Substitutions in a minibinder against RNA pyrophosphohydrolase

The target is RNA pyrophosphohydrolase: MIDSDGFRPNVGIILANEAGQVLWARRINQEAWQFPQGGINDRETPEEALYRELNEEVGLEAGDVRILACTRGWLRYRLPQRLVRTHSQPLCIGQKQKWFLLRLMSDEARVRMDITSKPEFDGWRWVSYWYPLGQVVTFKREVYRRALKELAPRLLARD

The starting binder is: SDEELKKAIEAIRNAKNKEEFDKYMNLAVFVYVNGDVSEDAFEELIKLLKEMAEKKPEWRDEVMSAIEALKYLYKEKKEE

Predicted structure:
């Protein structure tokens, strides 16, 4: 739930294929693209939230991926004022995120964004690792920079 | 280092397909972000990418985004 500073805990998902490209998703009925992300429920660990969001938004199960790395701390962004719901209690002014770098271990045909009755995304494609930084909405850009920078060595590492 | 970035620049220039471009672009940005790289070497990378955007329209979207990402990374690096 929202913490005492007004930030909602959240996980972000960077899913890489064997070629080192990453999944970039289009929000349903919008021309807005982002990495998959979702809230951490009460009593969930970040890893539990990761697997739940992975299934709900991308249609993959824990066995379809391998976790390569997670960011060490929280990365915070504030919502622009126009998106703050001033009538909500507690007030949410932004999100704090832990970002996971995953490698897809299964066929990409298993990616499905239509599992739930209220899908978040209606399309996806592989893009280069740094492509999202050049595209992401401004208020998320610094979090993306920090996450991509921290996680990059694990993508480049040879297993 | 400037030497490592210049090697990555040549690899990008000689990339045969999108997967090679993506791999070497990721390496180039990694070297830039984690190393001491001169402004001259950074500008050489930007120049290459602008040339590629003109010569390879099938990759233009990816190349232009890489330029935007690098501009943002450059700005943040100078402010640190």
């Amino acid at each position: 739930m929202i913490d005492s500073d007004g930030f909602r805990p959240n996980v972000g998902i960077i899913l890489a294929n064997e070629a080192g490209q990453v999944l970039w998703a289009r929000r349903i009925n919008q021309e807005a693209w982002q990495f998959p992300q979702g809230g951490i429920n009460d009593r969930e660990t970040p890893e539990e939230a990761l697997y739940r969001e992975l299934n709900e938004e991308v249609g993959l199960e824990a066995g379809d991926v391998r976790i390569l790395a997670c960011t060490r701390g929280w990365l915070r962004y504030r919502l622009p004022q126009r998106l703050v719901r001033t009538h909500s209690q507690p007030l949410c002014i932004g999100q704090k995120q832990k970002w996971f770098l995953l490698r897809l271990m299964s066929d990409e045909a298993r990616v499905r964004m239509d599992i739930t009755s209220k899908p978040e995304f209606d399309g996806w494609r592989w893009v280069s690792y740094w492509y999202p930084l050049g595209q992401v909405v401004t208020f998320k850009r610094e979090v993306y920079r920090r996450a991509l920078k921290e996680l990059a060595p694990r993508l480049l590492a040879r297993d | 280092s400037d030497e490592e970035l210049k090697k990555a620049i040549e690899a990008i220039r000689n990339a045969k397909n999108k997967e090679e471009f993506d791999k070497y672009m990721n390496l180039a940005v990694f070297v830039y972000v984690n190393g001491d790289v001169s402004e001259d070497a950074f500008e050489e990378l930007i120049k290459l990418l602008k040339e590629m955007a003109e010569k390879k329209p099938e990759w233009r979207d990816e190349v232009m985004s890489a330029i935007e990402a690098l501009k943002y990374l450059y700005k943040e690096k100078k402010e640190e």

All structures and outcomes here are computed predictions, and none has been tested by experiment.

1. D22Q+K47E+E62D appears to impair predicted binding, so the starting design remains the current lead. On binder helix 4, E62 forms a salt bridge with target R125, hydrogen-bonds to S128 and rests against Y131. Aspartate, one carbon shorter, only grazes Y131. Binder Q22 keeps its hydrogen bond to target Q21 and position 47 makes no lasting contact, so lost reach at 62 is a plausible cause.

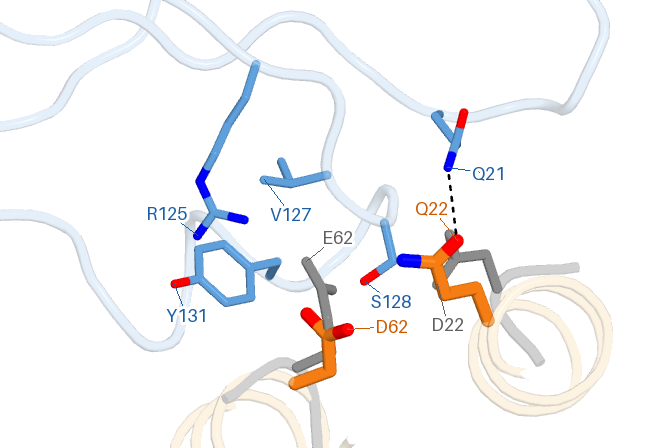
E62D and D22Q near target Q21, R125, S128 and Y131, with old side chains gray, new ones orange and target residues blue. Only one of the repeated predictions is pictured each time, with dashes for its possible hydrogen bonds; the text follows the consensus of the predictions, so the two can differ.

2. E19K+D22P+E62D is evaluated for its effect on binding, and the prediction is strongly unfavorable. On binder helix 2, K19 pairs with target E18, but P22 gives up target Q21 and S128, and proline may also strain the helix. Both D62 and its unchanged neighbor D61 now lack salt bridges to target R125.

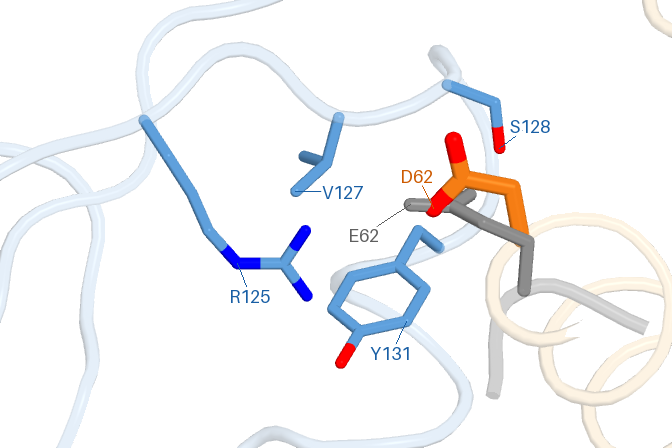
E62D beside target R125, V127, S128 and Y131.

3. It seems from the model that the E19D+S65Q+L73I variant binds less strongly than the current lead. Binder S65 hydrogen-bonds to target Q135 and the Y131 backbone, whereas the longer glutamine bonds to the Q135 backbone. Binder I73 loses target R145, and D61 loses its salt bridge. New hydrogen bonds from binder D19 and N26 apparently do not compensate.

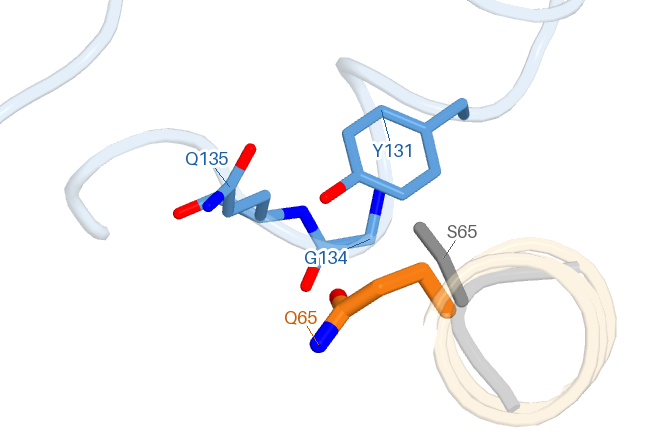
S65Q beside target Y131, G134 and Q135.

4. In this binder, E19G+E62H+E76D sharply reduces predicted binding. Binder D76 gains salt bridges to target R145 and K149, but G19 has almost no contact and H62 only brushes target Y131. Binder D61 also lets go of target R125, suggesting that the losses around positions 61 and 62 outweigh the new ion pairs.

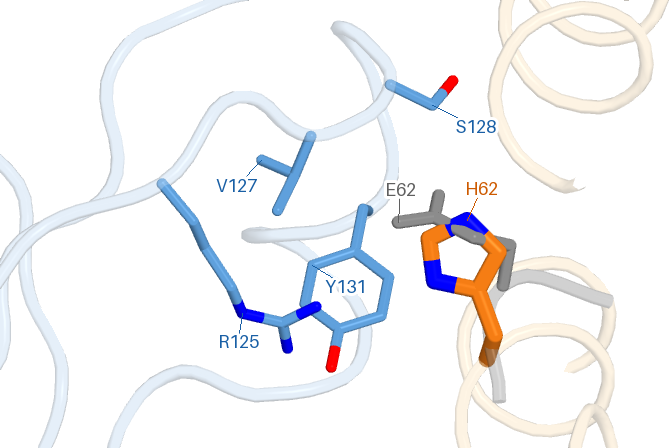
E62H beside target R125, S128 and Y131.

5. Introducing E19L+N34R raises the binder's predicted affinity, and this variant becomes the current lead. Binder E19 lay against target A19, while leucine lightly touches A19 and Q21. Position 34 has no persistent contact before or after. Binder N26 gains hydrogen bonds to target G20, Y129 and W130, although E62 loses its salt bridge. The substituted residues' own contacts do not explain the gain.

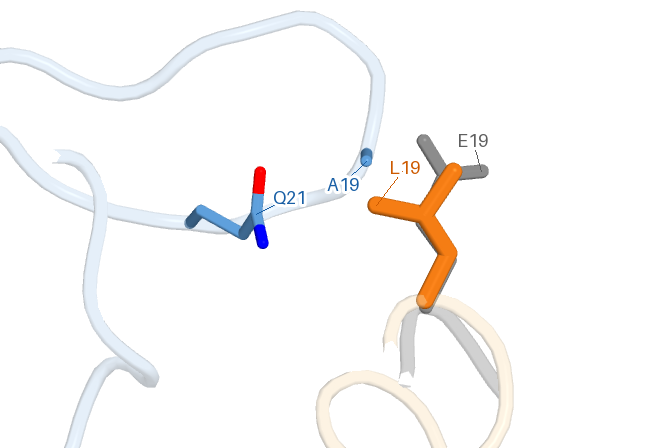
E19L beside target A19 and Q21.

6. F30Y+S65A appears to impair modelled binding relative to the current lead. On binder helix 2, F30 covers a nonpolar patch of target A152, P153 and L156. Tyrosine loses L156, perhaps because its hydroxyl suits this surface poorly. Binder A65 cannot make the serine's hydrogen bonds to target Y131 and Q135, and the two effects are not separated here.

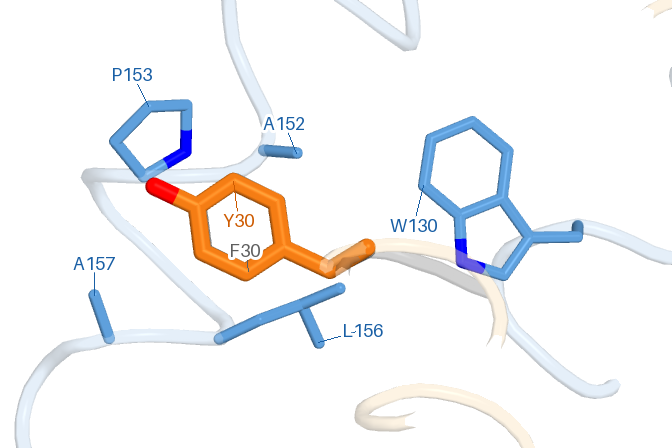
F30Y beside target A152, P153 and L156.

7. For D22N+A69V, the computed call on binding is strongly unfavorable. Binder D22 hydrogen-bonds to target Q21 and lies against S128, but neutral asparagine only skims them. Binder V69 meets target W130, whereas alanine met L133. The branched side chain may shift helix 4, which would fit the loss of binder D61's bonds to target R125 and Y131.

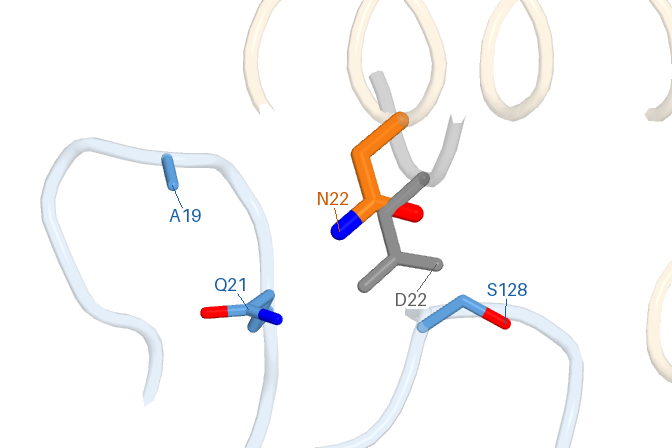
D22N beside target A19, Q21 and S128.

8. The N26G+L27Q+E68M variant is predicted to bind about as strongly as the current lead, which is retained. Binder G26 loses the hydrogen bonds to target G20 and Y129 but keeps its backbone bond to W130. Binder Q27 gives up only a glancing contact with target L156, and M68 lies on G134 as glutamate did. A new salt bridge from binder E76 to target R145 may offset the losses.

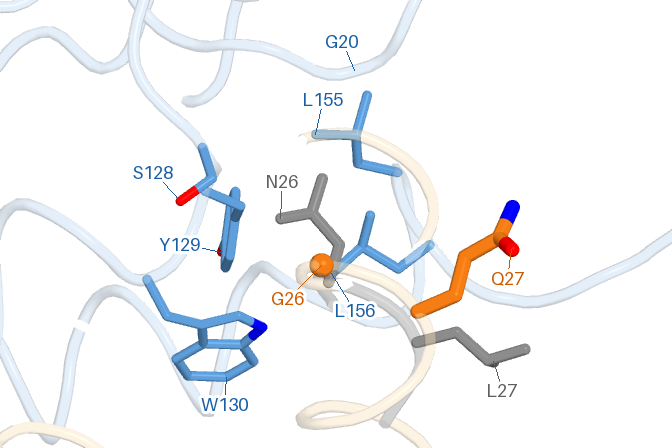
N26G and L27Q beside target G20, Y129, W130 and L156.

9. In this binder, L19F+D61S greatly reduces computed binding. Binder F19 settles against target A19. Serine at 61 keeps a hydrogen bond to target Y131 but loses the packing there and has no charge to pair with R125. Binder E62 pairs with that arginine instead, apparently without making up for the aspartate.

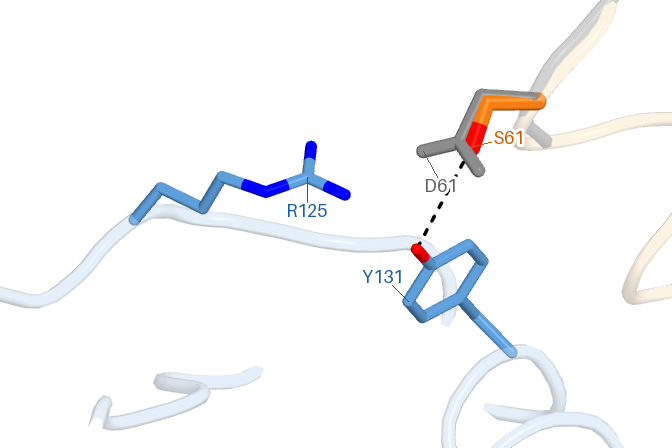
D61S beside target R125 and Y131.

10. Introducing F30I+S65F+E76Y lowers predicted affinity severely. The binder cannot be placed reliably on the target, so the new contacts are unknown. Removing the ring that covers target P153 and L156 could contribute, as could forcing a large ring into the serine's place beside target Y131 and Q135.

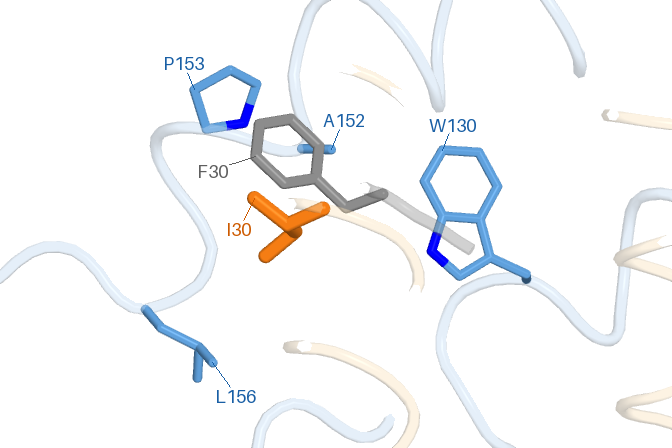
F30I with target W130, A152, P153 and L156.

11. V29A+D61S+E76I appears to impair predicted binding heavily. Binder A29 and I76 still touch target W130 and R145, respectively, but S61 loses target R125 and scarcely reaches Y131. As in variant 9, binder E62 takes up the arginine. Two large losses sharing D61S implicate the missing aspartate, though neither isolates it.

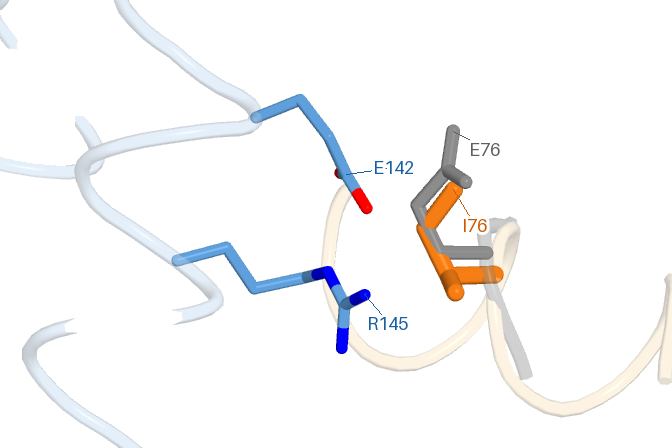
E76I beside target E142 and R145.

12. E62G+E68Q is evaluated against the current lead, and the predicted effect on binding is very unfavorable. Binder E62 lies along target V127 and Y131 and hydrogen-bonds to S128. Glycine keeps only a trace of the Y131 contact and may also loosen helix 4. Binder Q68 sits more lightly on target G134 than glutamate did.

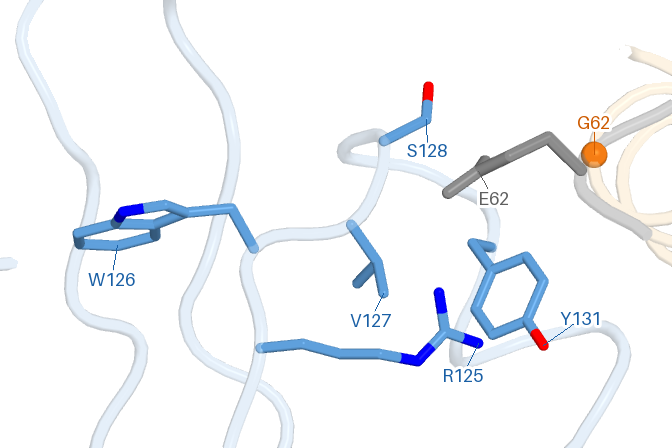
E62G beside target V127, S128 and Y131.

13. It seems from the model that the N26D+V33D+E76K variant binds more strongly, and it becomes the current lead. Binder D26 nestles among target S128, Y129, W130 and L156, hydrogen-bonding to the backbone of Y129 and W130. Binder D33 forms a salt bridge with target K149, which valine merely touched. At binder position 76, lysine turns a like-charge approach to target E142 into another salt bridge. Better charge matching probably helps, but no single substitution can be credited.

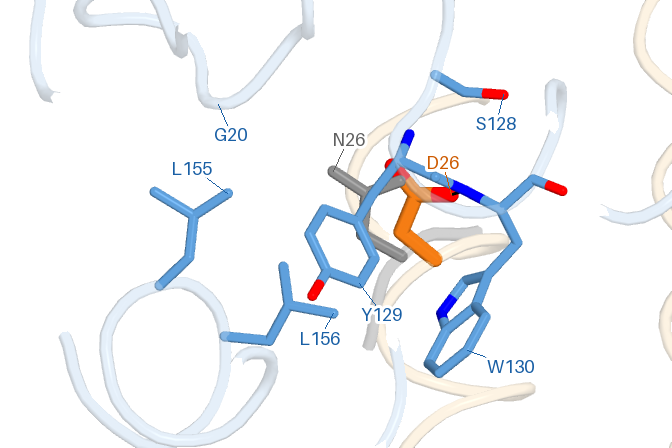
N26D beside target S128, Y129, W130 and L156.

14. In this binder, S65Q+Y72Q reduces predicted binding. On binder helix 4, Y72 spans target L133, R141, E142 and R145 and hydrogen-bonds to E142. Glutamine retains only L133 and R141, suggesting that this site suits a broad ring with a polar tip. Binder Q65 again trades the serine's hydrogen bonds for bonding to the target Q135 backbone and may share the cost.

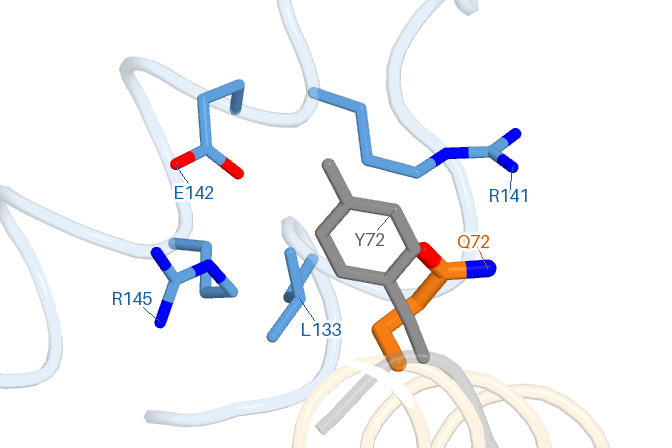
Y72Q beside target L133, R141, E142 and R145.

15. Introducing A66I+E68G+L73I keeps predicted affinity about level, and the current lead stands. All three positions lie on binder helix 4. I66 gains contact with target W130, while G68 nearly leaves target G134 and I73 keeps target L133 but loses R145. These changes may be minor individually or may cancel.

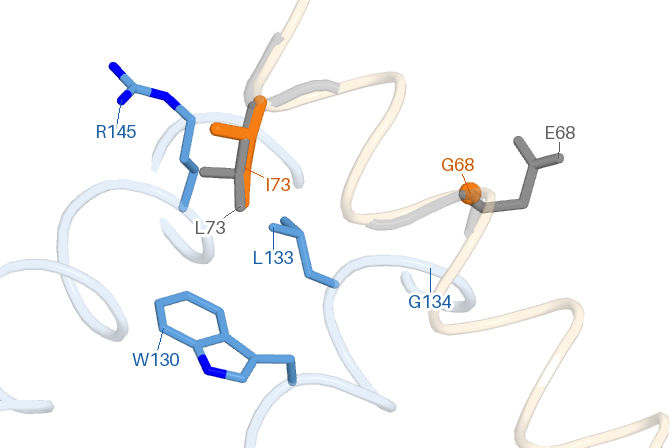
L73I and E68G beside target W130, L133, G134 and R145.

16. F30K+E62P+Y72R appears to impair modelled binding drastically, and no dependable complex emerges. Each substitution offers a possible reason. Lysine brings charge to the nonpolar patch around target P153, proline removes the glutamate that bonds to target S128 and may distort helix 4, and arginine adds positive charge near target R141 and R145.

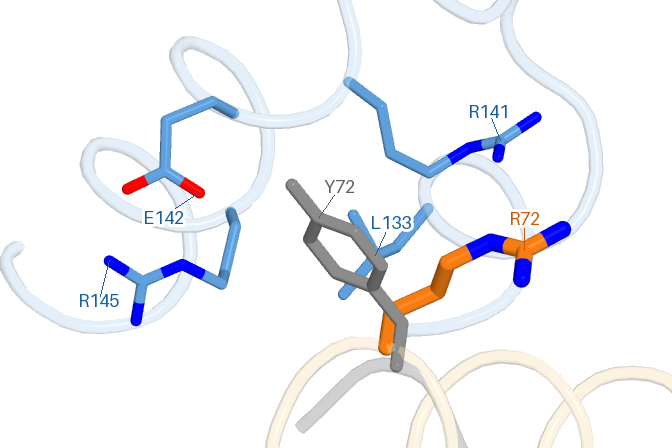
Y72R with target L133, R141, E142 and R145.

17. For L27A+D33G+A69R, the computed call on binding is strongly unfavorable. The binding geometry is too uncertain to read contacts from. Binder L27 was marginal to the interface, but G33 cannot keep the salt bridge to target K149. At binder position 69, a long, charged arginine probably fits poorly where alanine rested on target L133.

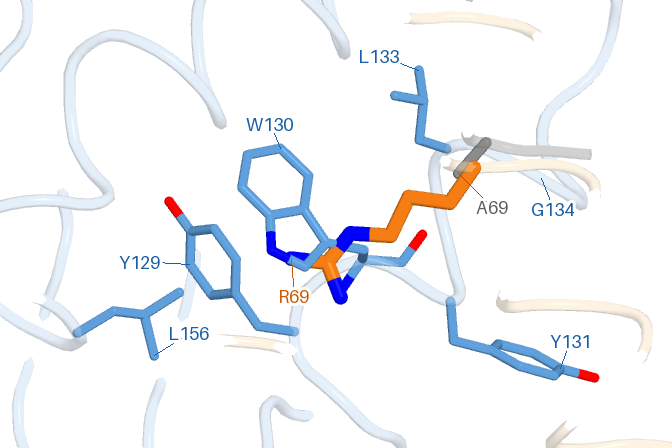
A69R, laid onto the earlier design's pose, near target W130, Y131, L133 and G134.

18. The S65A+K76R variant is expected to bind about as strongly as the current lead and is not carried forward. Binder A65 loses its hydrogen bonds yet stays against target Y131 and Q135. Binder R76 preserves the salt bridge to target E142, though it nears the like-charged R145, and binder E62 regains target R125. Small size may therefore matter more than the hydroxyl at 65, which casts suspicion on F30Y in variant 6.

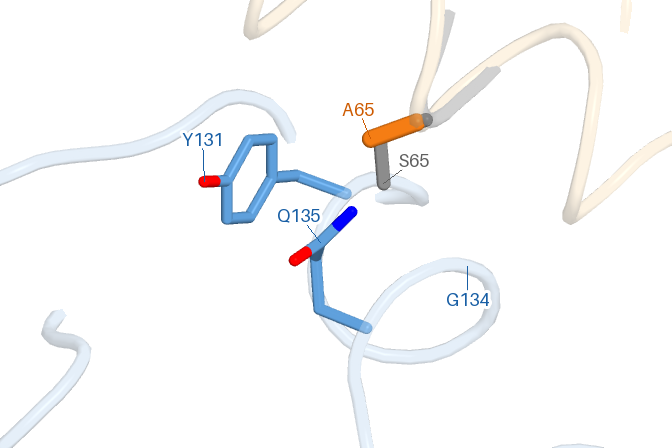
S65A beside target Y131, G134 and Q135.

The best design overall is variant 13, which carries E19L+N26D+V33D+N34R+E76K. It has a confidently modelled interface and is predicted to bind far better than the starting design.

Its sequence is: SDEELKKAIEAIRNAKNKLEFDKYMDLAVFVYDRGDVSEDAFEELIKLLKEMAEKKPEWRDEVMSAIEALKYLYKKKKEE

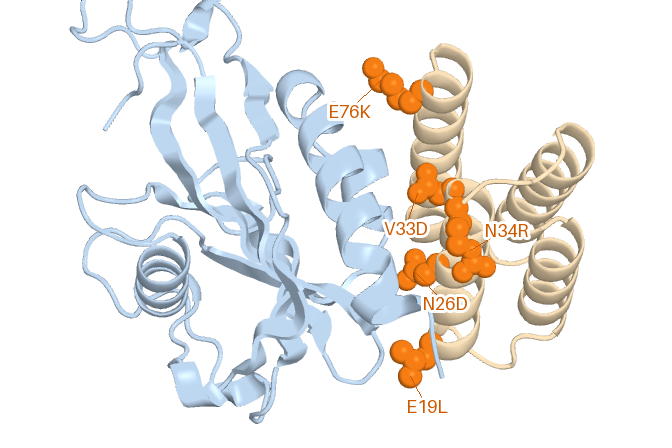
The final complex, with the target pale blue, the binder pale orange and side chains that differ from the start as orange spheres.

The predictions favor a binder whose helices 2 and 4 combine close packing with matched charges. On helix 2, they favor phenylalanine at 30 for the nonpolar patch around target P153 and L156, and aspartates at 22, 26 and 33 facing target S128, the Y129 and W130 backbone, and K149, respectively. On helix 4, they favor aspartate at 61 for target R125, glutamate at 62 to reach target S128 and Y131, small side chains at 65 and 69, and tyrosine at 72 with a positive residue at 76 for target E142. Binder L19 and R34 accompany a gain without a clear structural reason, while position 68 seems tolerant and 26 can accept glycine.

The predictions disfavor removing the acid at binder position 22 or 61, shortening or replacing E62, enlarging 65 or 69, replacing F30 or Y72, and putting proline in either helix. Because every variant combines substitutions, each of these preferences remains an inference.